Reshaping a minibinder against a Pseudomonas OmpA-like domain

The binder covers a surface of its target made of an exposed strand edge and a neighboring helix, with greasy side chains between them and charged ones at the rim. The target is an OmpA-like domain-containing protein from an unclassified Pseudomonas.

Target sequence: MVVITGHSDSSGDDQQNLELSRTRAVAVKDWIQQTLPNSCFVVRGAGATQPIAGNSTGEERAANRRVDIQLVKRVDRKDQMLSPLD

The starting 93-residue minibinder: QLYTMNLRFSEAAIELIKDSEIGKVGIPYFALALKSNSPKAQKALKAFGAGDLEKFKEAIEELVEEELEDSDEREEIKKALKKLKKLIKKKKQ

This is the structural model for those sequences.
């Protein structure tokens, strides 16, 4: 399972930020899916609600304009070569 | 047992994947890095996520030279590395 969460900075209104963040997440999902075609994807936009930096400077806002990707894998045996996802 | 690998793509990395030539070059490296726990593979993923094609290229070169044995995967990565080198030259002024 691959969980992809898009984020925006705090500029603009909430609805635009949700749409922008989701669009980022979809772009990343479409690209990763080429690598992991059999994976299950959860794709969401968080808008500006989950900042990792302030929103006062351009650098801080740029840090918030991101996509976070979680690759969750089930492991049945410790010494076996692992598939990246499922 | 569950475990999680976390990656972060900057806005620069998102622009790289939207470029059809650069995006295609990244696919086999991303697949390789996801299968590996090696520090060099993780370095390449981090560089790509930062949008740093030069560091990505350097990390992949190290991976190919020092960790990969002859295989179909190695040859595929060598082909993609040639394409990446050409793309980096095109983007330099």
């Amino acid at each position: 399972m691959v969980v992809i969460t898009g984020h925006s900075d705090s500029s603009g209104d909430d609805q635009q930020n949700l749409e922008l963040s989701r669009t980022r997440a979809v772009a990343v999902k479409d690209w990763i899916q080429q690598t992991l075609p059999n994976s299950c994807f959860v794709v969401r936009g968080a808008g500006a609600t989950q900042p990792i930096a302030g929103n006062s400077t351009g650098e801080e806002r740029a840090a918030n304009r991101r996509v976070d990707i979680q690759l969750v894998k089930r492991v049945d045996r410790k010494d076996q070569m692992l598939s990246p996802l499922d | 047992q569950l475990y999680t690998m976390n990656l972060r793509f900057s806005e620069a990395a998102i622009e790289l994947i939207k470029d059809s030539e650069i995006g295609k070059v990244g696919i086999p490296y991303f697949a390789l890095a996801l299968k590996s726990n090696s520090p060099k593979a993780q370095k390449a993923l981090k560089a790509f996520g930062a949008g740093d094609l030069e560091k990505f290229k350097e990390a992949i070169e190290e991976l190919v030279e020092e960790e990969l044995e002859d295989s179909d995967e190695r040859e595929e990565i060598k082909k993609a590395l040639k394409k990446l080198k050409k793309l980096i030259k095109k983007k330099k002024q």

The binder's first strand pairs with the target's backbone from Val67 to Val75, while its helices gather around the target's Trp31. All structures and changes in binding here are computed, and none has been checked by experiment. Each round makes replacements in the current lead, the best binder so far.

Is binding preserved, improved or reduced by M5L and I17V? Met5 rests on the target's Leu71, and Ile17 on its Val28 and Trp31. Predicted binding is preserved, and the lead stays. Leu5 keeps methionine's contacts, while the shorter Val17 touches only Trp31, apparently at little cost.

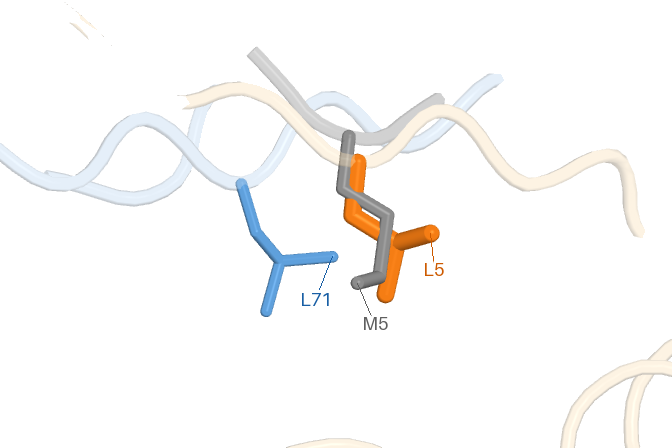
M5L beside the target's Leu71, with the old side chain gray, the new one orange and target residues blue. Each close-up shows one of several predicted models, with close polar atoms joined by dashes; the discussion ignores those that don't recur across predictions.

Do M5F and I17L, at those same sites, loosen the hold? No, the modelled hold is about the same, so neither is kept. Phe5 still meets the target's Leu71 and Leu17 its Val28 and Trp31, suggesting that both sites accept various hydrophobic shapes.

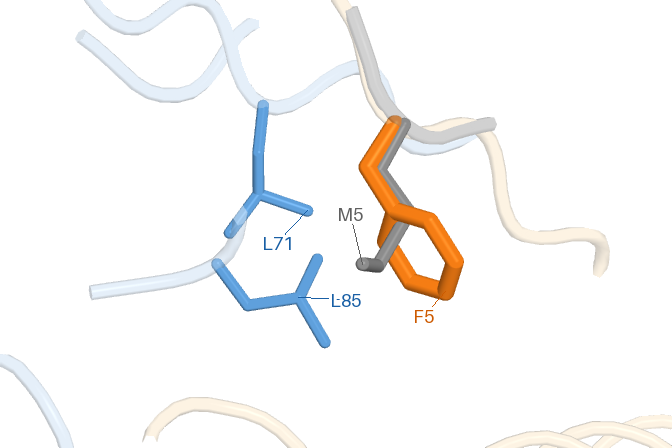
M5F with the target's Leu71 and Leu85.

Is binding diminished by A31L and F48W? The binder's Ala31 grazes the target's Thr35, and Phe48 leans on its Trp31. Computed binding is undiminished but no better, leaving the lead unchanged. Leu31 now presses against Thr35 and Trp48 keeps the ring contact, so there seems to be room for bulk.

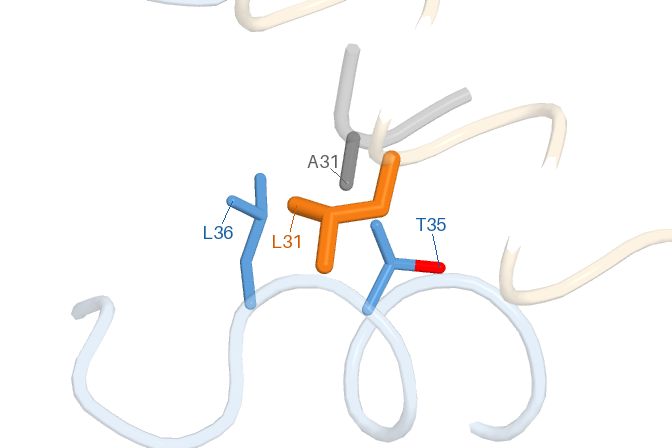
A31L with the target's Thr35 and Leu36.

Do F9H and F48M make a poorer binder? Phe9 nestles among the target's Val28, Trp31 and Ile69, and Phe48 also meets Trp31. Yes, it is predicted to be far poorer, with no reliable bound arrangement. Polar histidine probably suits that greasy pocket badly, though losing the ring at 48 may contribute.

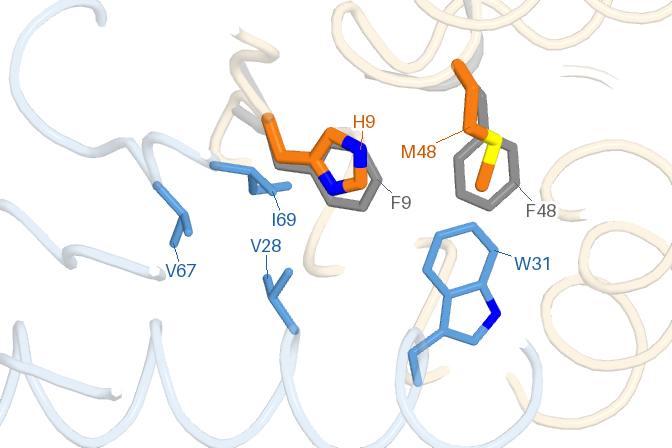
F9H and F48M with the target's Val28, Trp31, Val67 and Ile69.

Does adding G26T to M5L and I17V raise, lower or preserve binding? Gly26 only brushes the target's Trp31. The trio raises predicted binding and becomes the current lead. The other two were neutral by themselves, which points to Thr26, yet it too hardly touches Trp31. Replacing flexible glycine may steady the helix, as the binder's Ala31 now settles on the target's Thr35 and Lys18 on its Ala27.

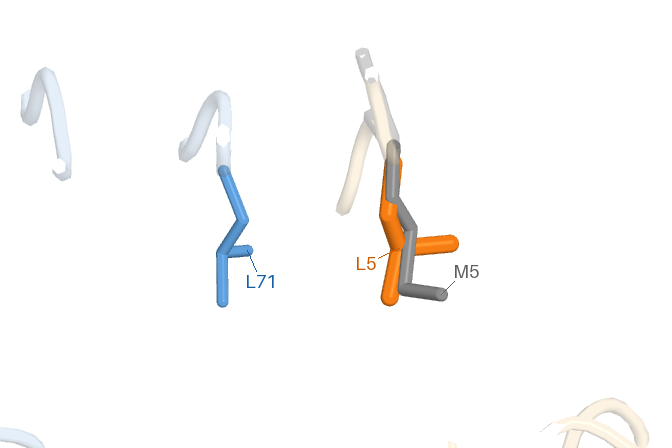
M5L next to the target's Leu71.

What happens to binding with Y3R and K57V? Tyr3 lies against the target's Lys73 and Val75, while Lys57 has no lasting contact. Modelled binding improves, and both enter the lead. Arg3 keeps the strand pairing and the Val75 contact, and the binder's Leu34, Ser36 and Asn37 gain hydrogen bonds to Lys73. Those bonds may explain the gain, but neither replacement can be credited alone.

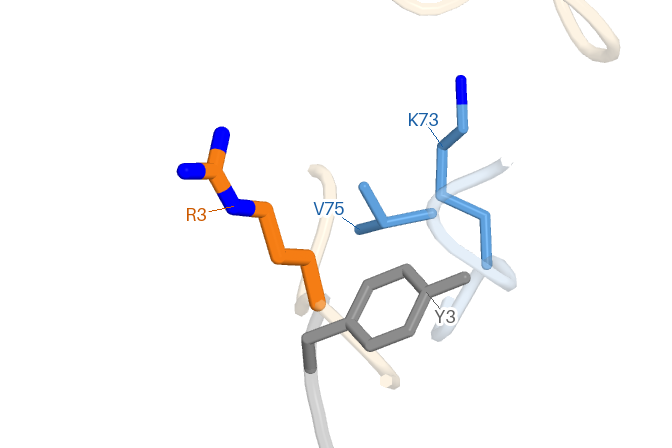
Y3R with the target's Lys73 and Val75, the old binder overlaid on the new pose.

Do I27V, A31S and E62A weaken the grip? Ile27 touches the target's Trp31, Gln34 and Thr35, Ala31 touches Thr35, and Glu62 has no stable partner. Yes, the predicted grip weakens, and the lead stands. Val27 and Ser31 keep the same neighbors, so the contacts offer no clear explanation.

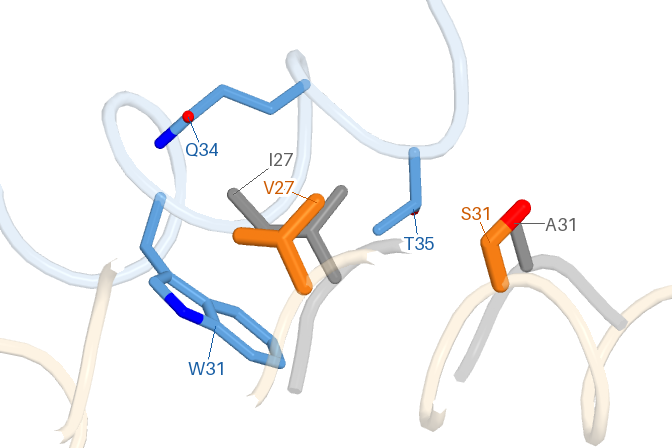
I27V and A31S with the target's Trp31, Gln34 and Thr35.

Is binding diminished when L2S joins I27V and A31S instead? Leu2 lies across the target's Val72 and Arg74. Yes, computed binding is diminished. Ser2 merely skims that strand, Val27 leaves the target's Thr35, and Leu5 stops packing against its Leu71. The smaller side chains probably cover too little surface.

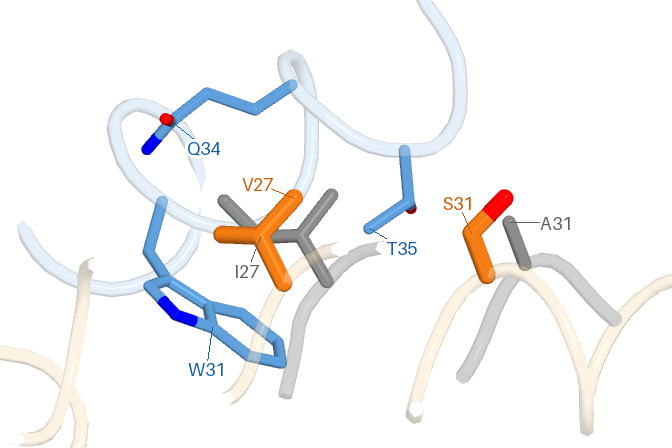
I27V and A31S near the target's Trp31, Gln34 and Thr35.

Is the V17L, L63V, E66D variant a poorer binder than the current lead? Val17 sits on the target's Val28 and Trp31, while Leu63 and Glu66 graze its Leu82 and Met81. Yes, it is expected to be poorer. Leu17 keeps its partners, but the shortened residues lose theirs, and Leu34 and Ser36 release the target's Lys73. Leucine at 17 was tolerated earlier, so the shortening may matter more.

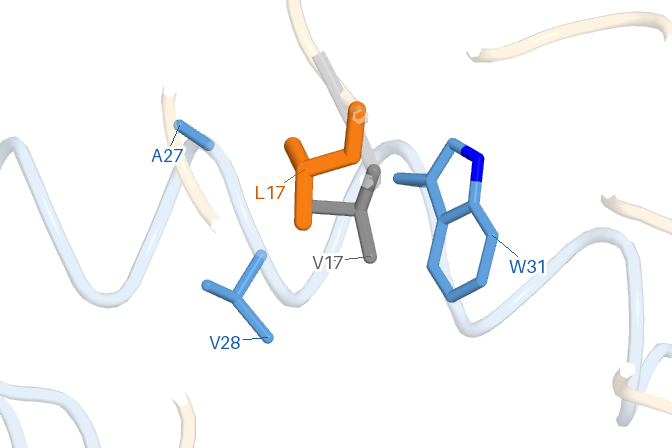
V17L with the target's Ala27, Val28 and Trp31.

Do L2S and A31S raise, lower or preserve binding with Ile27 left intact? The old side chains meet the target's Val72, Arg74 and Thr35. The pair lowers predicted binding. Ser31 stays on Thr35, but Ser2 makes only glancing contact, and the hydrogen bonds from the binder's residues 34, 36 and 37 to the target's Lys73 vanish. Leucine may help pin down this end of the interface.

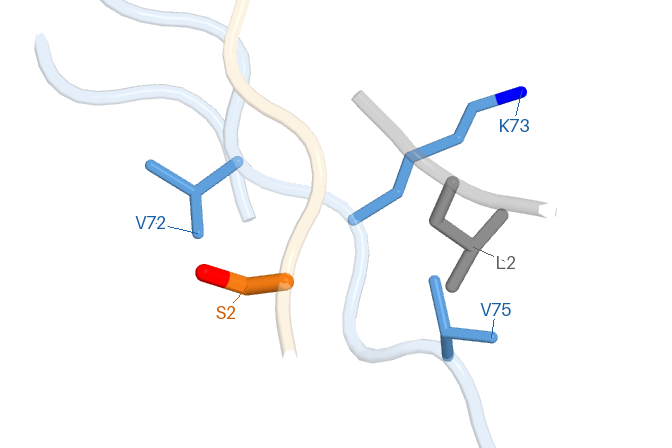
L2S with the target's Val72, Lys73 and Val75, the old binder overlaid on the new pose.

How does binding respond to just I27V and A31S, whose original residues share the target's Thr35? It is reduced in the model, so the earlier drops did not require E62A or L2S. The contacts persist and leave the cause open. Serine, a weaker helix former than alanine, is a suspect but is never tested alone.

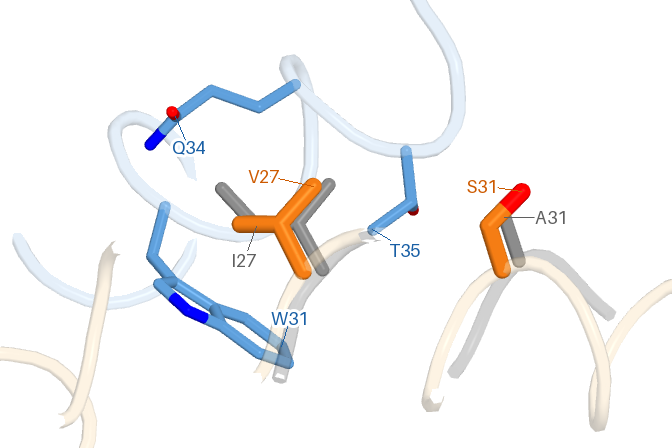
I27V and A31S beside the target's Trp31, Gln34 and Thr35.

Do L7M, L34Y and E69K reduce the hold? Leu7 meets the target's Ile69, Leu34 its Leu36 and Lys73, and Glu69 shares a backbone hydrogen bond with its Leu82. Yes, the computed hold falls sharply. Met7 and Tyr34 both reach the target's Leu71, but Lys69 loses its bond, and Phe30 slips off the target's Ile32. Tyrosine may crowd the helix, or the charge reversal may shift the loop around position 69.

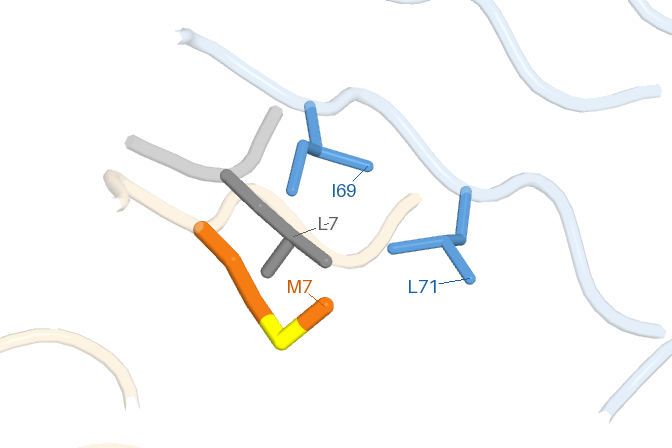
L7M with the target's Ile69 and Leu71.

Is binding diminished by G23Q and E69A? Gly23 hydrogen-bonds through its backbone to the target's Trp31, as Glu69 does to its Leu82. Yes, predicted binding is greatly diminished. Gln23 keeps its bond and adds packing, but Ala69 loses contact, and the binder's residues 34, 36 and 37 let go of the target's Lys73. Glutamate may help position its loop, although Gln23 could also be responsible.

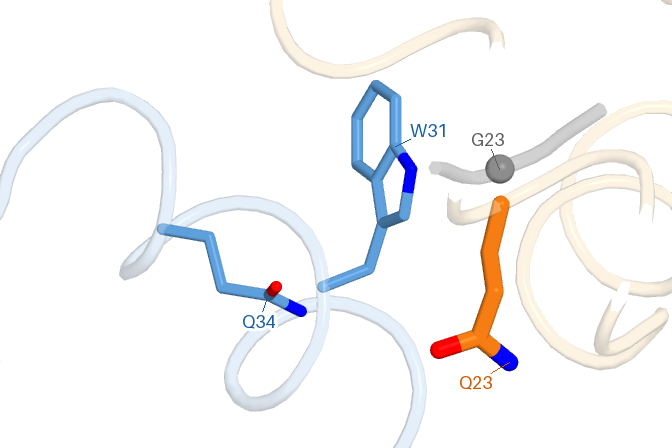
G23Q with the target's Trp31 and Gln34.

Do N6Y, L34Y and K35N give a poorer binder? Asn6 skims the target's Ile69 and Gln70, Leu34 meets its Leu36 and Lys73, and Lys35 bonds to the backbone of its Ser83 and Asp86. Yes, a poorer one is predicted. Tyr6 settles on Gln70 and Tyr34 adds packing, but Asn35 has no firm contact, probably lacking lysine's reach and charge.

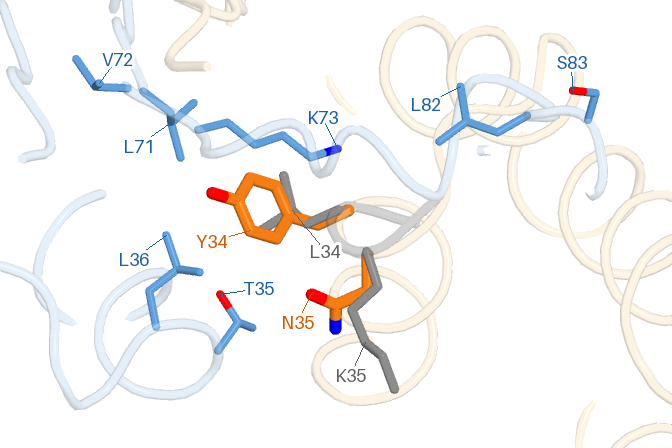
L34Y and K35N with nearby target residues, including Leu36, Leu71, Lys73 and Ser83.

Do A31S, L34M and F48R raise, lower or preserve binding? The original side chains rest on the target's Thr35, Leu36 and Trp31, respectively. They lower predicted binding drastically, and no dependable complex emerges. Putting charged arginine into a hydrophobic cluster is a plausible cause, though the other two may share the blame.

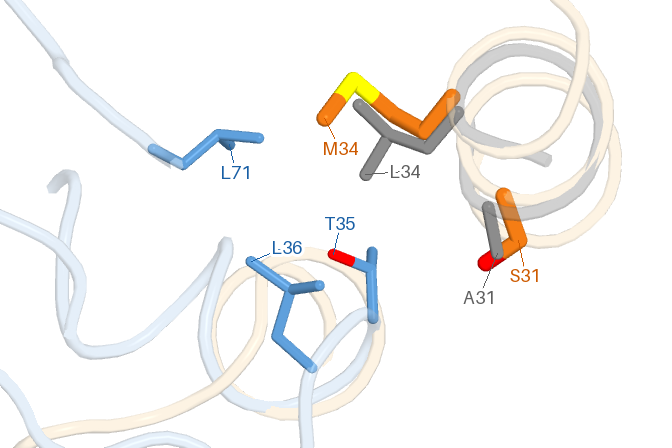
L34M and A31S with the target's Thr35, Leu36 and Leu71, the variant overlaid on the earlier design's pose.

Is binding preserved, improved or reduced by R3Y, V17L and K35A? Arg3 touches the target's Val75, Val17 its Val28 and Trp31, and Lys35 its Ser83 and Asp86. Modelled binding is reduced. Tyr3 and Leu17 keep those contacts, while Ala35 loses its own, again suggesting that lysine anchors the target's tail.

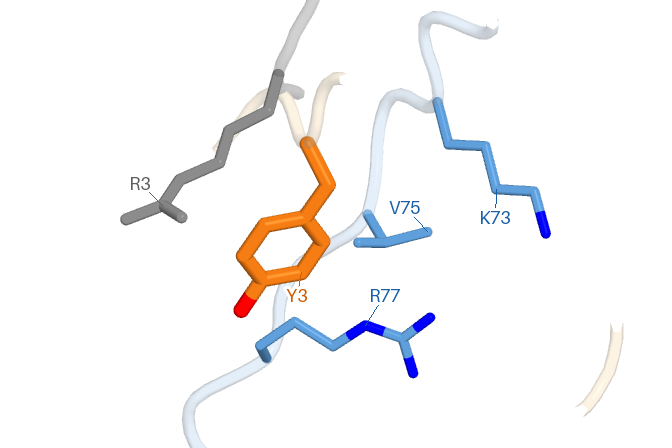
R3Y with the target's Lys73, Val75 and Arg77.

The best design overall comes from round six and carries Y3R, M5L, I17V, G26T and K57V. It is predicted to bind far better than the start, with a confidently modelled interface.

Its sequence: QLRTLNLRFSEAAIELVKDSEIGKVTIPYFALALKSNSPKAQKALKAFGAGDLEKFVEAIEELVEEELEDSDEREEIKKALKKLKKLIKKKKQ

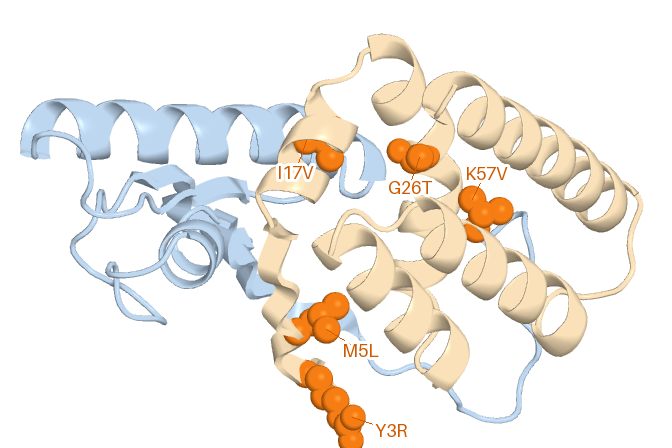
The final complex, with the target pale blue, the binder pale orange and the changed side chains as orange spheres.

The predictions favor a binder that pairs with the target's edge strand, using hydrophobic side chains at binder positions 2, 5 and 7. Around the target's Trp31, they favor aromatic rings at 9, 30 and 48 and aliphatic side chains at 17 and 27, with threonine over glycine at 26. At the rim, the binder's Arg8 pairs with the target's Asp68, and Glu11 with its Arg24 and Arg65. The preferred design also bonds to the target's Lys73 and holds its tail through Lys35 and the backbone of Glu69.

The changes to avoid, all seen only in combinations, are polar residues at 9 or 48, serine at 2 or 31, valine at 27, tyrosine at 34, and the loss of Lys35 or Glu69. In these models, extra packing does not make up for losing such anchors.